Side-chain swaps in a minibinder against a Methylobacterium DUF6894 protein

The target was a DUF6894 domain-containing protein from Methylobacterium, or possibly one domain of it.

Target sequence: MPRFFFDIHDGQFLPDTDGTECADLDAARREAMISLPEIARWIIPRDGDNQAFTVLVRDEGGTVVYTATLTFAGLRLDGAAVAEPSPAG

The starting binder was a helical minibinder of 79 residues: SKLKRLEIKMLIRLMVYLIREKPSESANYLEEFFEKIKDKASEEDLAFLFEFMADQAERYLDKEEASELLAKVEKVLAQ

This is the structural model for those sequences.
């Protein structure tokens, strides 16, 4: 089976040095599509409002063949208004 | 601490793969992973990773496989 490397970025970079055997690129793509939401489900409540998780899938030749990013941006509206609604004078 | 947040994300990805795609092998692999990290990770991170593993086991493993996995890793964490 071909081996694919799933590098992770979140502002920092962690290369995957071991890799994962997948039948083909579609299987590696599906692995990324399944795992990113799981990372988000567990990490966002613990790490906060501003998260971006990128996976770069590399083949054995080192070529990036797929990438996916999942982003979350929460904003607490603690008395602040986006725009003050006031009567037009 | 000893584990970076990005390493935890990599471990989550690995656990999703192993439990889903290699269920019969997952207990041995995950026992070894927790053995390697138990002295490097905070207790909070270990509890978090164990909770995640348990959630994935419940979703994808039958009851016997899930019980075996949880029991093996619990032994490692208990010392």
């Amino acid at each position: 089976m071909p081996r694919f490397f799933f590098d992770i970025h979140d502002g920092q970079f962690l290369p995957d040095t071991d890799g994962t055997e997948c039948a083909d690129l579609d299987a590696a793509r599906r692995e990324a599509m399944i795992s990113l939401p799981e990372i988000a489900r567990w990490i966002i409540p613990r790490d906060g409002d501003n998260q971006a998780f990128t996976v770069l899938v590399r083949d054995e030749g080192g070529t990036v063949v797929y990438t996916a990013t999942l982003t979350f941006a929460g904003l607490r509206l603690d008395g602040a208004a986006v725009a003050e609604p006031s009567p037009a004078g | 601490s000893k584990l970076k947040r990005l390493e935890i994300k990599m471990l989550i990805r690995l656990m999703v793969y192993l439990i889903r795609e290699k269920p019969s092998e997952s207990a041995n692999y995950l026992e070894e992973f927790f053995e390697k990290i138990k002295d490097k990770a905070s207790e909070e991170d270990l509890a978090f990773l164990f909770e995640f593993m348990a959630d994935q086991a419940e979703r994808y493993l039958d009851k016997e496989e899930a019980s075996e996995l949880l029991a093996k890793v619990e032994k490692v964490l208990a010392q």

The site combined a target helix, running through E31, E38, W42 and R46, with neighbouring strands and loops carrying I8, D10, L14 and F53. It thus mixed greasy patches with charged, mostly acidic, side chains. Binder helix 1 lay across both parts, while binder helix 3 met the target helix around W42.

Each variant was made from the running best and compared with it. All structures, contacts and outcomes described here were computed predictions, not measurements.

The Y17→M variant, set against the starting design, was predicted to be a weaker binder. On binder helix 1, Y17 had rested against target T20 and E31 and hydrogen-bonded to the backbone of E21. Methionine, which has no hydroxyl, kept only T20, and the salt bridge from binder R13 to target E31 was among the losses elsewhere. These missing polar links may explain the drop.

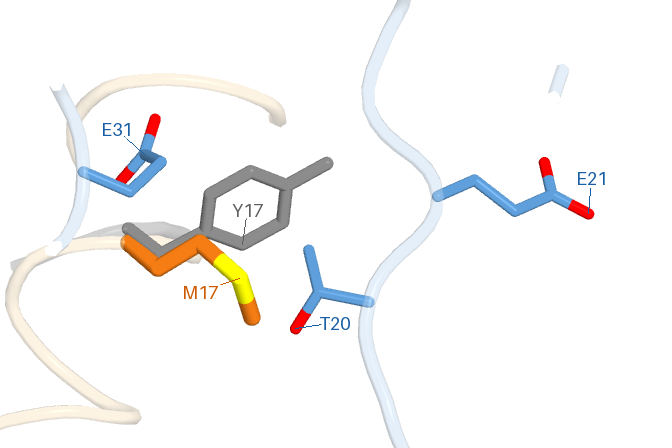
Y17→M, with the old side chain in gray, the new one in orange and target T20, E21 and E31 in blue. Only one of the repeated predictions is pictured each time, with dashes for its possible hydrogen bonds; the text follows the consensus of the predictions, so the two can differ.

For L6→F, the computed call was far worse. Binder L6 had nestled among target I8, H9, D10, Q12, F13 and L14, and with phenylalanine the binder could not be placed reliably. A rigid ring may have been too bulky for a niche that accommodated leucine.

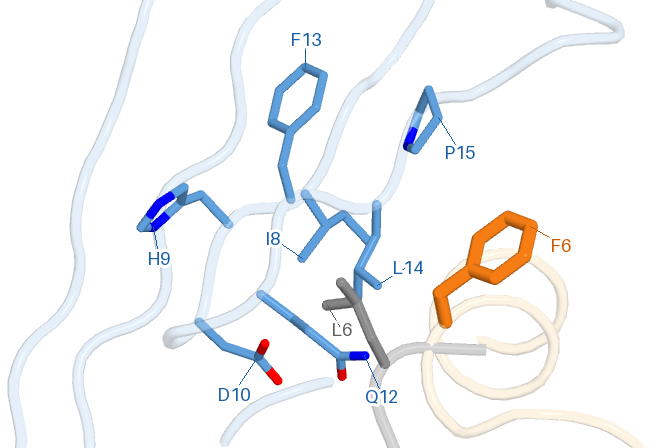
L6→F among target I8, H9, D10, Q12, F13 and L14.

Predicted binding strength for the M10→L variant seemed level with the running best. Leucine preserved this helix 1 position's hydrophobic contacts with target I8 and L14 but did not reach D16, while binder R5 moved its salt bridge from target D47 to D10. The swap was not kept.

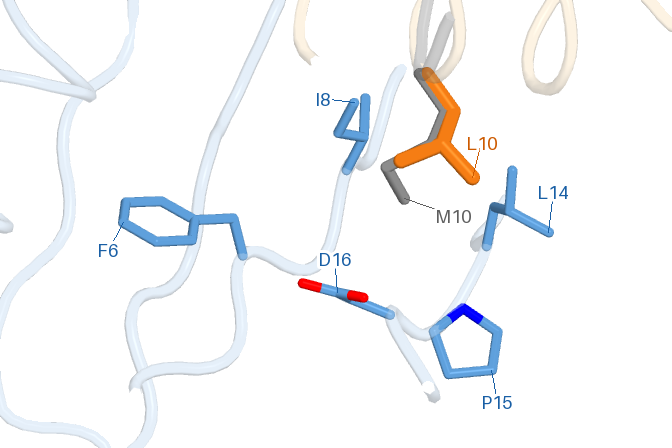
M10→L near target I8, L14 and D16.

Our model estimated that R59→Q diminished binding. On binder helix 3, R59 had sat close to target R41, so a neutral side chain might have been expected to relieve repulsion. Instead the binding arrangement became uncertain, a result the contacts did not explain.

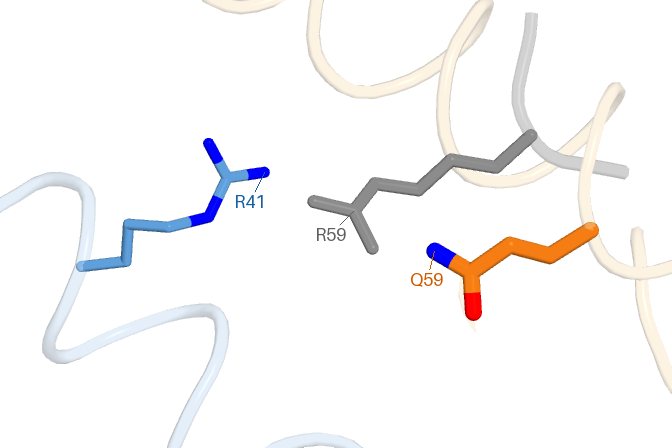
R59→Q beside target R41.

Applied to this binder, M10→L + Y17→M was predicted to be strongly detrimental. Binder M10 had touched target I8, L14 and D16, and Y17 had reached T20, E21 and E31, but the pair of swaps yielded no dependable complex. Trimming both helix 1 side chains perhaps removed more support than trimming either alone.

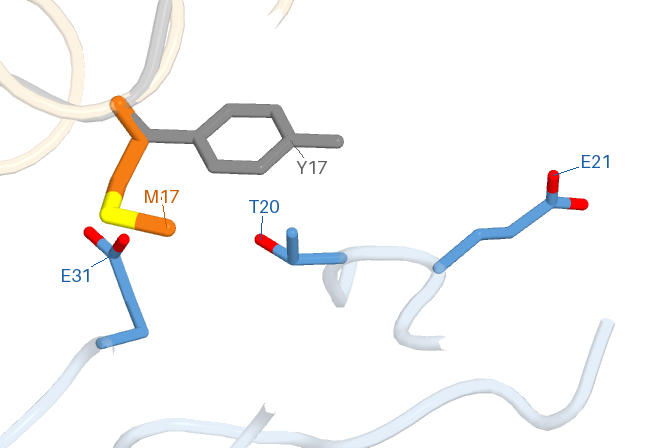
Y17→M from the double variant, laid onto the earlier design's pose near target T20, E21 and E31.

The R59→W variant's engagement with the target likely faded sharply, according to the prediction. A large aromatic ring replaced the positive charge near target R41, and the binder found no convincing placement. Since glutamine had also fared poorly, arginine may have served a purpose that its contacts did not reveal.

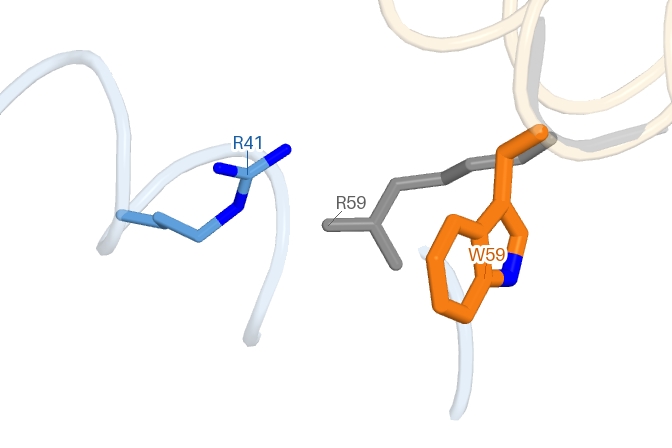
R59→W laid onto the earlier design's pose, beside target R41.

Set against the running best, V16→W + R20→H was a weaker binder in the model. On binder helix 1, V16 had lain against target S35 and E38, while R20 touched I34 and formed a salt bridge with E31. The new contacts were too uncertain to read. Crowding by tryptophan or the loss of charge with histidine could each have contributed.

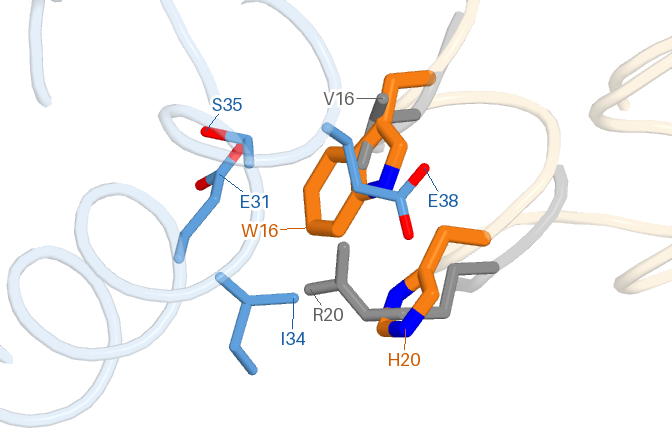
V16→W + R20→H facing target E31, I34, S35 and E38.

The computed call on R20→F + F52→L was worse. Phenylalanine could not reproduce binder R20's salt bridge with target E31, and leucine replaced a helix 3 ring that had leaned on target E38 and W42. With both changed and no trustworthy complex, neither swap could be singled out.

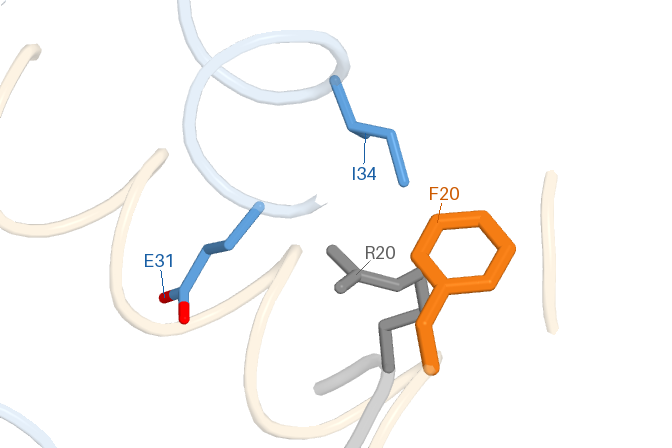
R20→F near target E31 and I34.

Predicted binding strength for the E65→K variant seemed higher than for the running best. Position 65, on binder helix 4, made no lasting target contact before or after, and elsewhere binder K9 merely stopped packing against target D10. The contacts did not explain the gain, though a more positive binder might suit this acidic target. The variant became the running best.

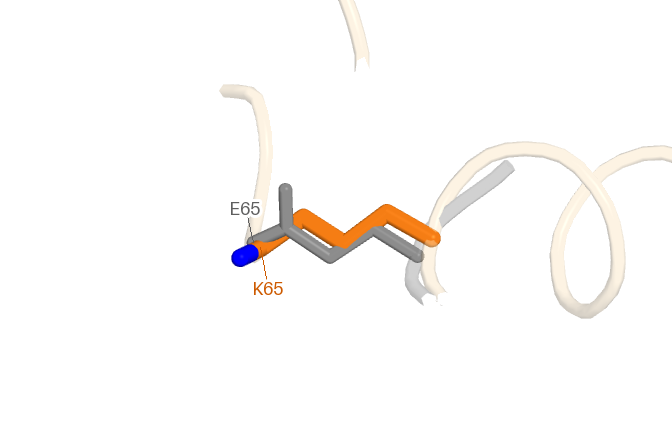
E65→K, with no target residue close enough to be drawn.

Our model estimated that M10→L, now alongside K65, greatly diminished binding. Leucine again held target I8 and L14 and let go of D16, and this time binder K9 also lost touch with I8. Such modest changes hardly explained so large a fall for a previously neutral swap, whose effect seemed to depend on the surrounding sequence.

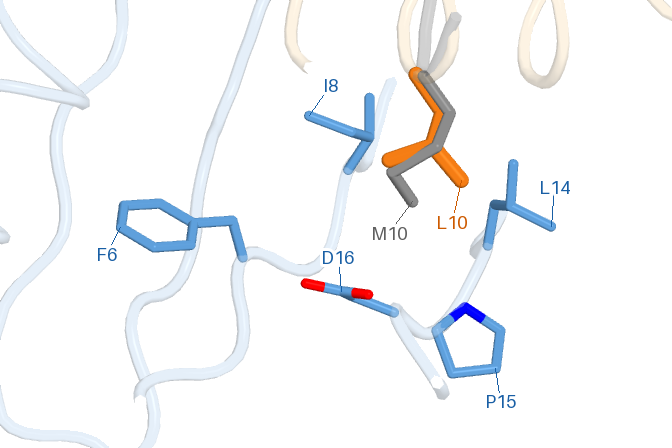
M10→L with target F6, I8, L14, P15 and D16.

L6→E + Y17→K was predicted to be highly detrimental to binding. Binder L6 had been tucked against the target stretch from I8 to L14, and Y17 against T20 and E31; afterwards no reliable arrangement emerged. Burying glutamate near hydrophobic side chains and target D10 would plausibly be costly, but its effect could not be separated from the lysine's.

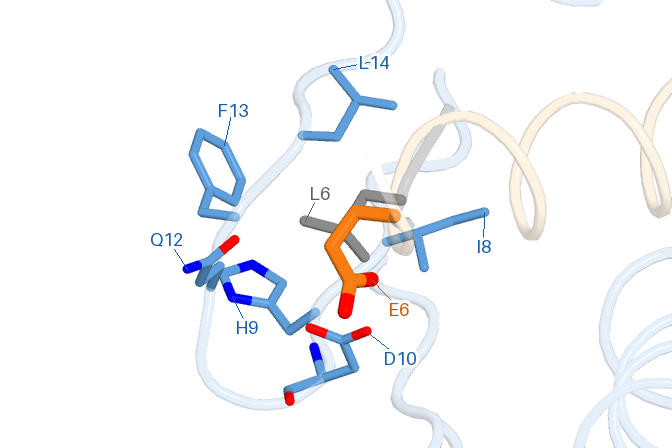
L6→E laid onto the earlier design's pose, among target I8, D10, F13 and L14.

The F52→Y variant's modelled engagement with the target likely fell steeply. Binder F52 had rested on target W42, and adding just a hydroxyl left the complex poorly defined. This spot may have lacked room for a longer side chain, or a partner for its polar tip.

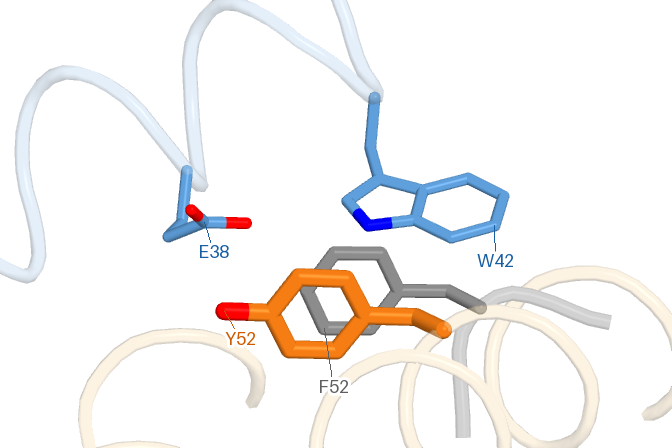
F52→Y beside target E38 and W42.

The F52→V variant, set against the running best, was predicted to be a stronger binder. Valine maintained the contact with target W42. On helix 1, binder R5 gained contact with target D10 and binder R13 with target I39, while binder V16 parted from target S35. A compact hydrophobic group may have let the helices settle more comfortably. V52 was carried forward with K65.

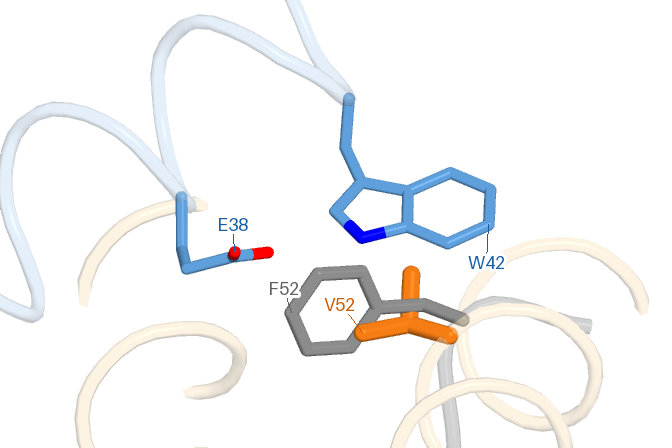
F52→V beside target E38 and W42.

For L6→A + F48→W, the computed call was worse. Alanine retained target D10 and L14, with a backbone hydrogen bond to D10, but gave up I8, H9, Q12 and F13. Tryptophan on helix 3 met target W42, I43 and R46, as phenylalanine had, and binder R5 gained a salt bridge with target D47. An underfilled niche at position 6 was a plausible cause, although neither swap was tested alone.

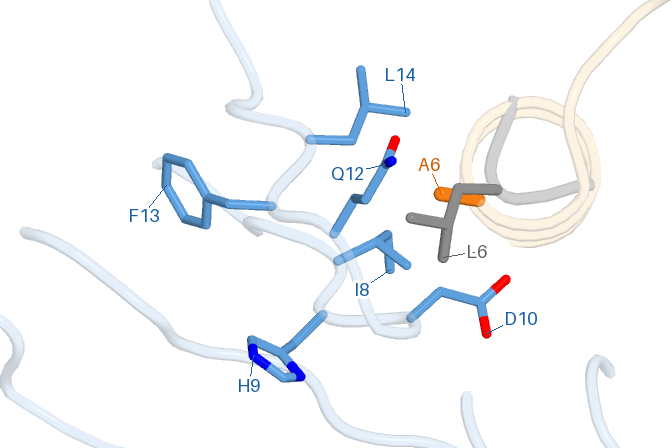
L6→A among target I8, H9, D10, Q12, F13 and L14.

With V52 in place, predicted binding strength for M10→L seemed lower than for the running best. Leucine once more covered target I8 and L14 without D16, and binder R5 slipped away from target D10. Methionine's longer, flexible chain may have fitted better, though that advantage had not shown in the starting design.

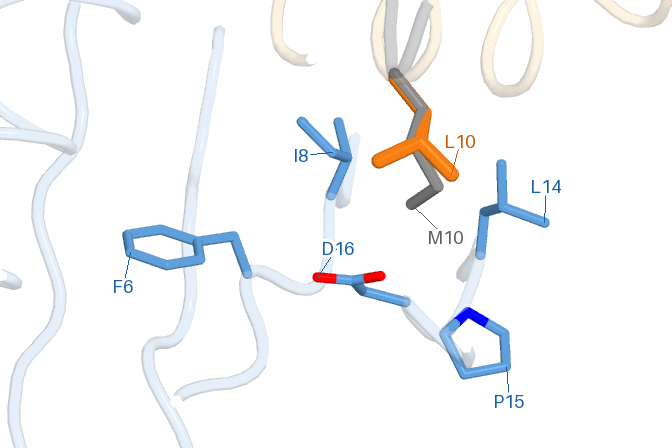
M10→L next to target I8, L14 and D16.

Our model estimated that K9→R + Y17→M boosted binding. On helix 1, arginine kept lysine's salt bridge with target D10 and its packing against I39, I43 and F53. It lost I8 but added hydrogen bonds to Q51 and the backbone of A52, as its broad, donor-rich tip allows. Methionine left target T20 and E21 to lie along E31, I34 and S35. Binder R20 switched its salt bridge from target E31 to E38, and the packing that binder R5 and R13 had gained with V52 disappeared.

Y17→M alone had been unfavorable in the starting design, but K9→R was never tried alone, so the gain belonged to the pair. Both swaps joined the running best.

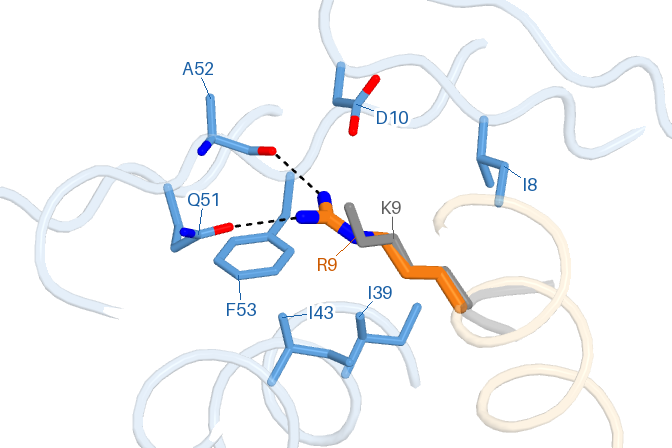
K9→R among target D10, I39, I43, Q51, A52 and F53.

Applied to this binder, D45→A was predicted to be severely detrimental. D45, on binder helix 3, had formed a salt bridge with target R46, which alanine cannot do, and the variant had no well-defined position on the target. The charge pair may have helped hold helix 3 in place.

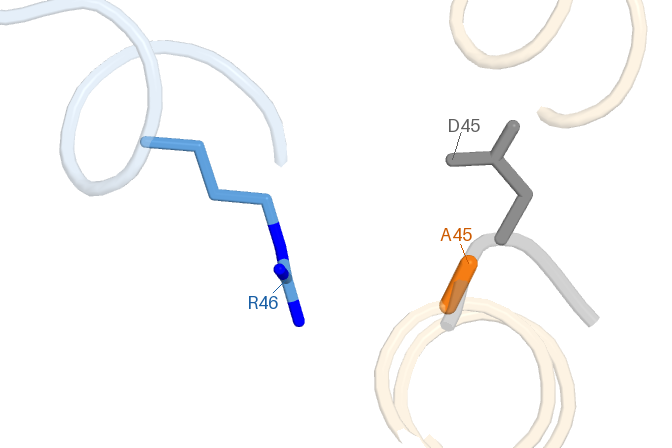
D45→A beside target R46.

The E43→V variant's predicted engagement with the target likely weakened greatly. Binder E43, on helix 3, had made no persistent target contact, yet the complex became uncertain without it. The contacts offered no explanation; valine's lower preference for helices was one possibility.

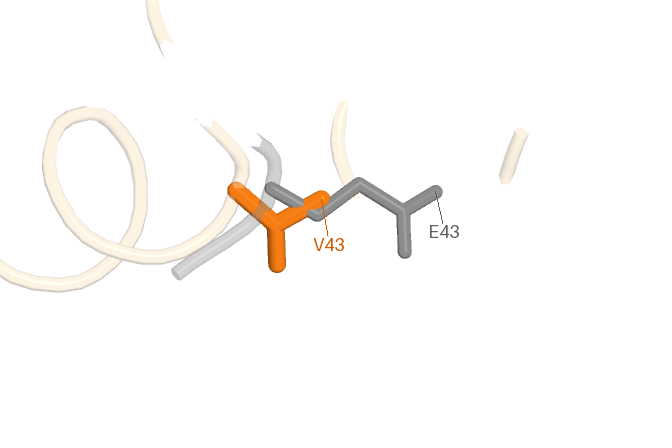
E43→V laid onto the earlier design's pose, with no target residue close enough to be drawn.

The R9→T variant, set against the running best, was predicted to be a far weaker binder. Short, uncharged threonine touched only target I8 and I39, giving up the D10 salt bridge, the hydrogen bonds to Q51 and A52, and the packing against I43 and F53. Binder R5 picked up target D10, D47 and Q51, but binder M17 lost I34 and S35, and binder R20 lost its bridge to E38. A long, positive side chain here seemed to steady much of helix 1.

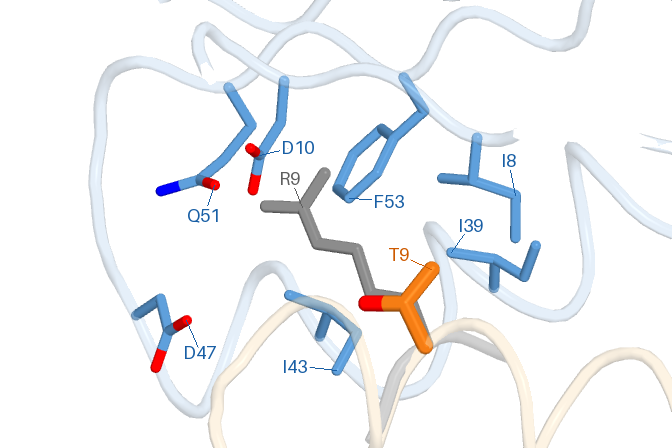
R9→T among target I8, D10, I39, I43, Q51 and F53.

The best design overall carried K9→R + Y17→M + F52→V + E65→K and was predicted to bind far better than the start, with a confidently modelled interface.

Final sequence: SKLKRLEIRMLIRLMVMLIREKPSESANYLEEFFEKIKDKASEEDLAFLFEVMADQAERYLDKEKASELLAKVEKVLAQ

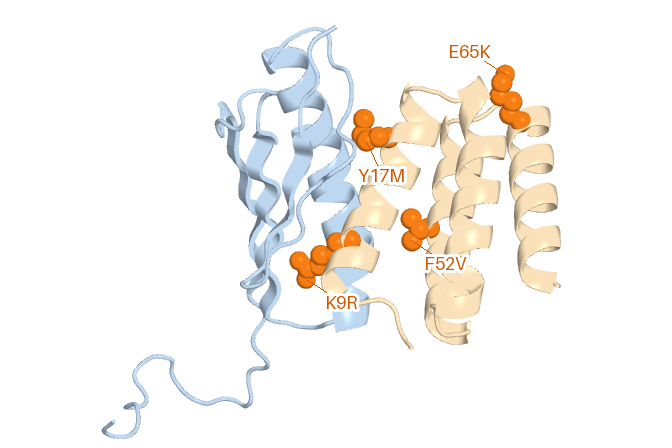
The whole final complex, with the target in pale blue, the binder in pale orange and the side chains that differ from the start as orange spheres.

Taken together, the predictions favored a binder that matched the target's greasy patches closely and paired with the charges around them. On binder helix 1, that meant leucine at 6 and methionine at 10 against target I8 and L14, and a long, positive residue at 9 reaching target D10. The best combination had arginine there with methionine at 17, while binder R13 and R20 met target E31 and E38. On helix 3, the predictions favored compact valine at 52 alongside F48 against target W42, and aspartate at 45 opposite target R46. Away from the interface, they preferred lysine to glutamate at binder position 65.

The single swaps they disfavored were an aromatic ring at binder position 6, a short side chain at 9, tyrosine at 52, methionine at 17 on its own and loss of the charge at 45, while leucine at 10 was neutral at best. They also favored leaving binder E43 and R59 alone, even though their contacts made both look dispensable.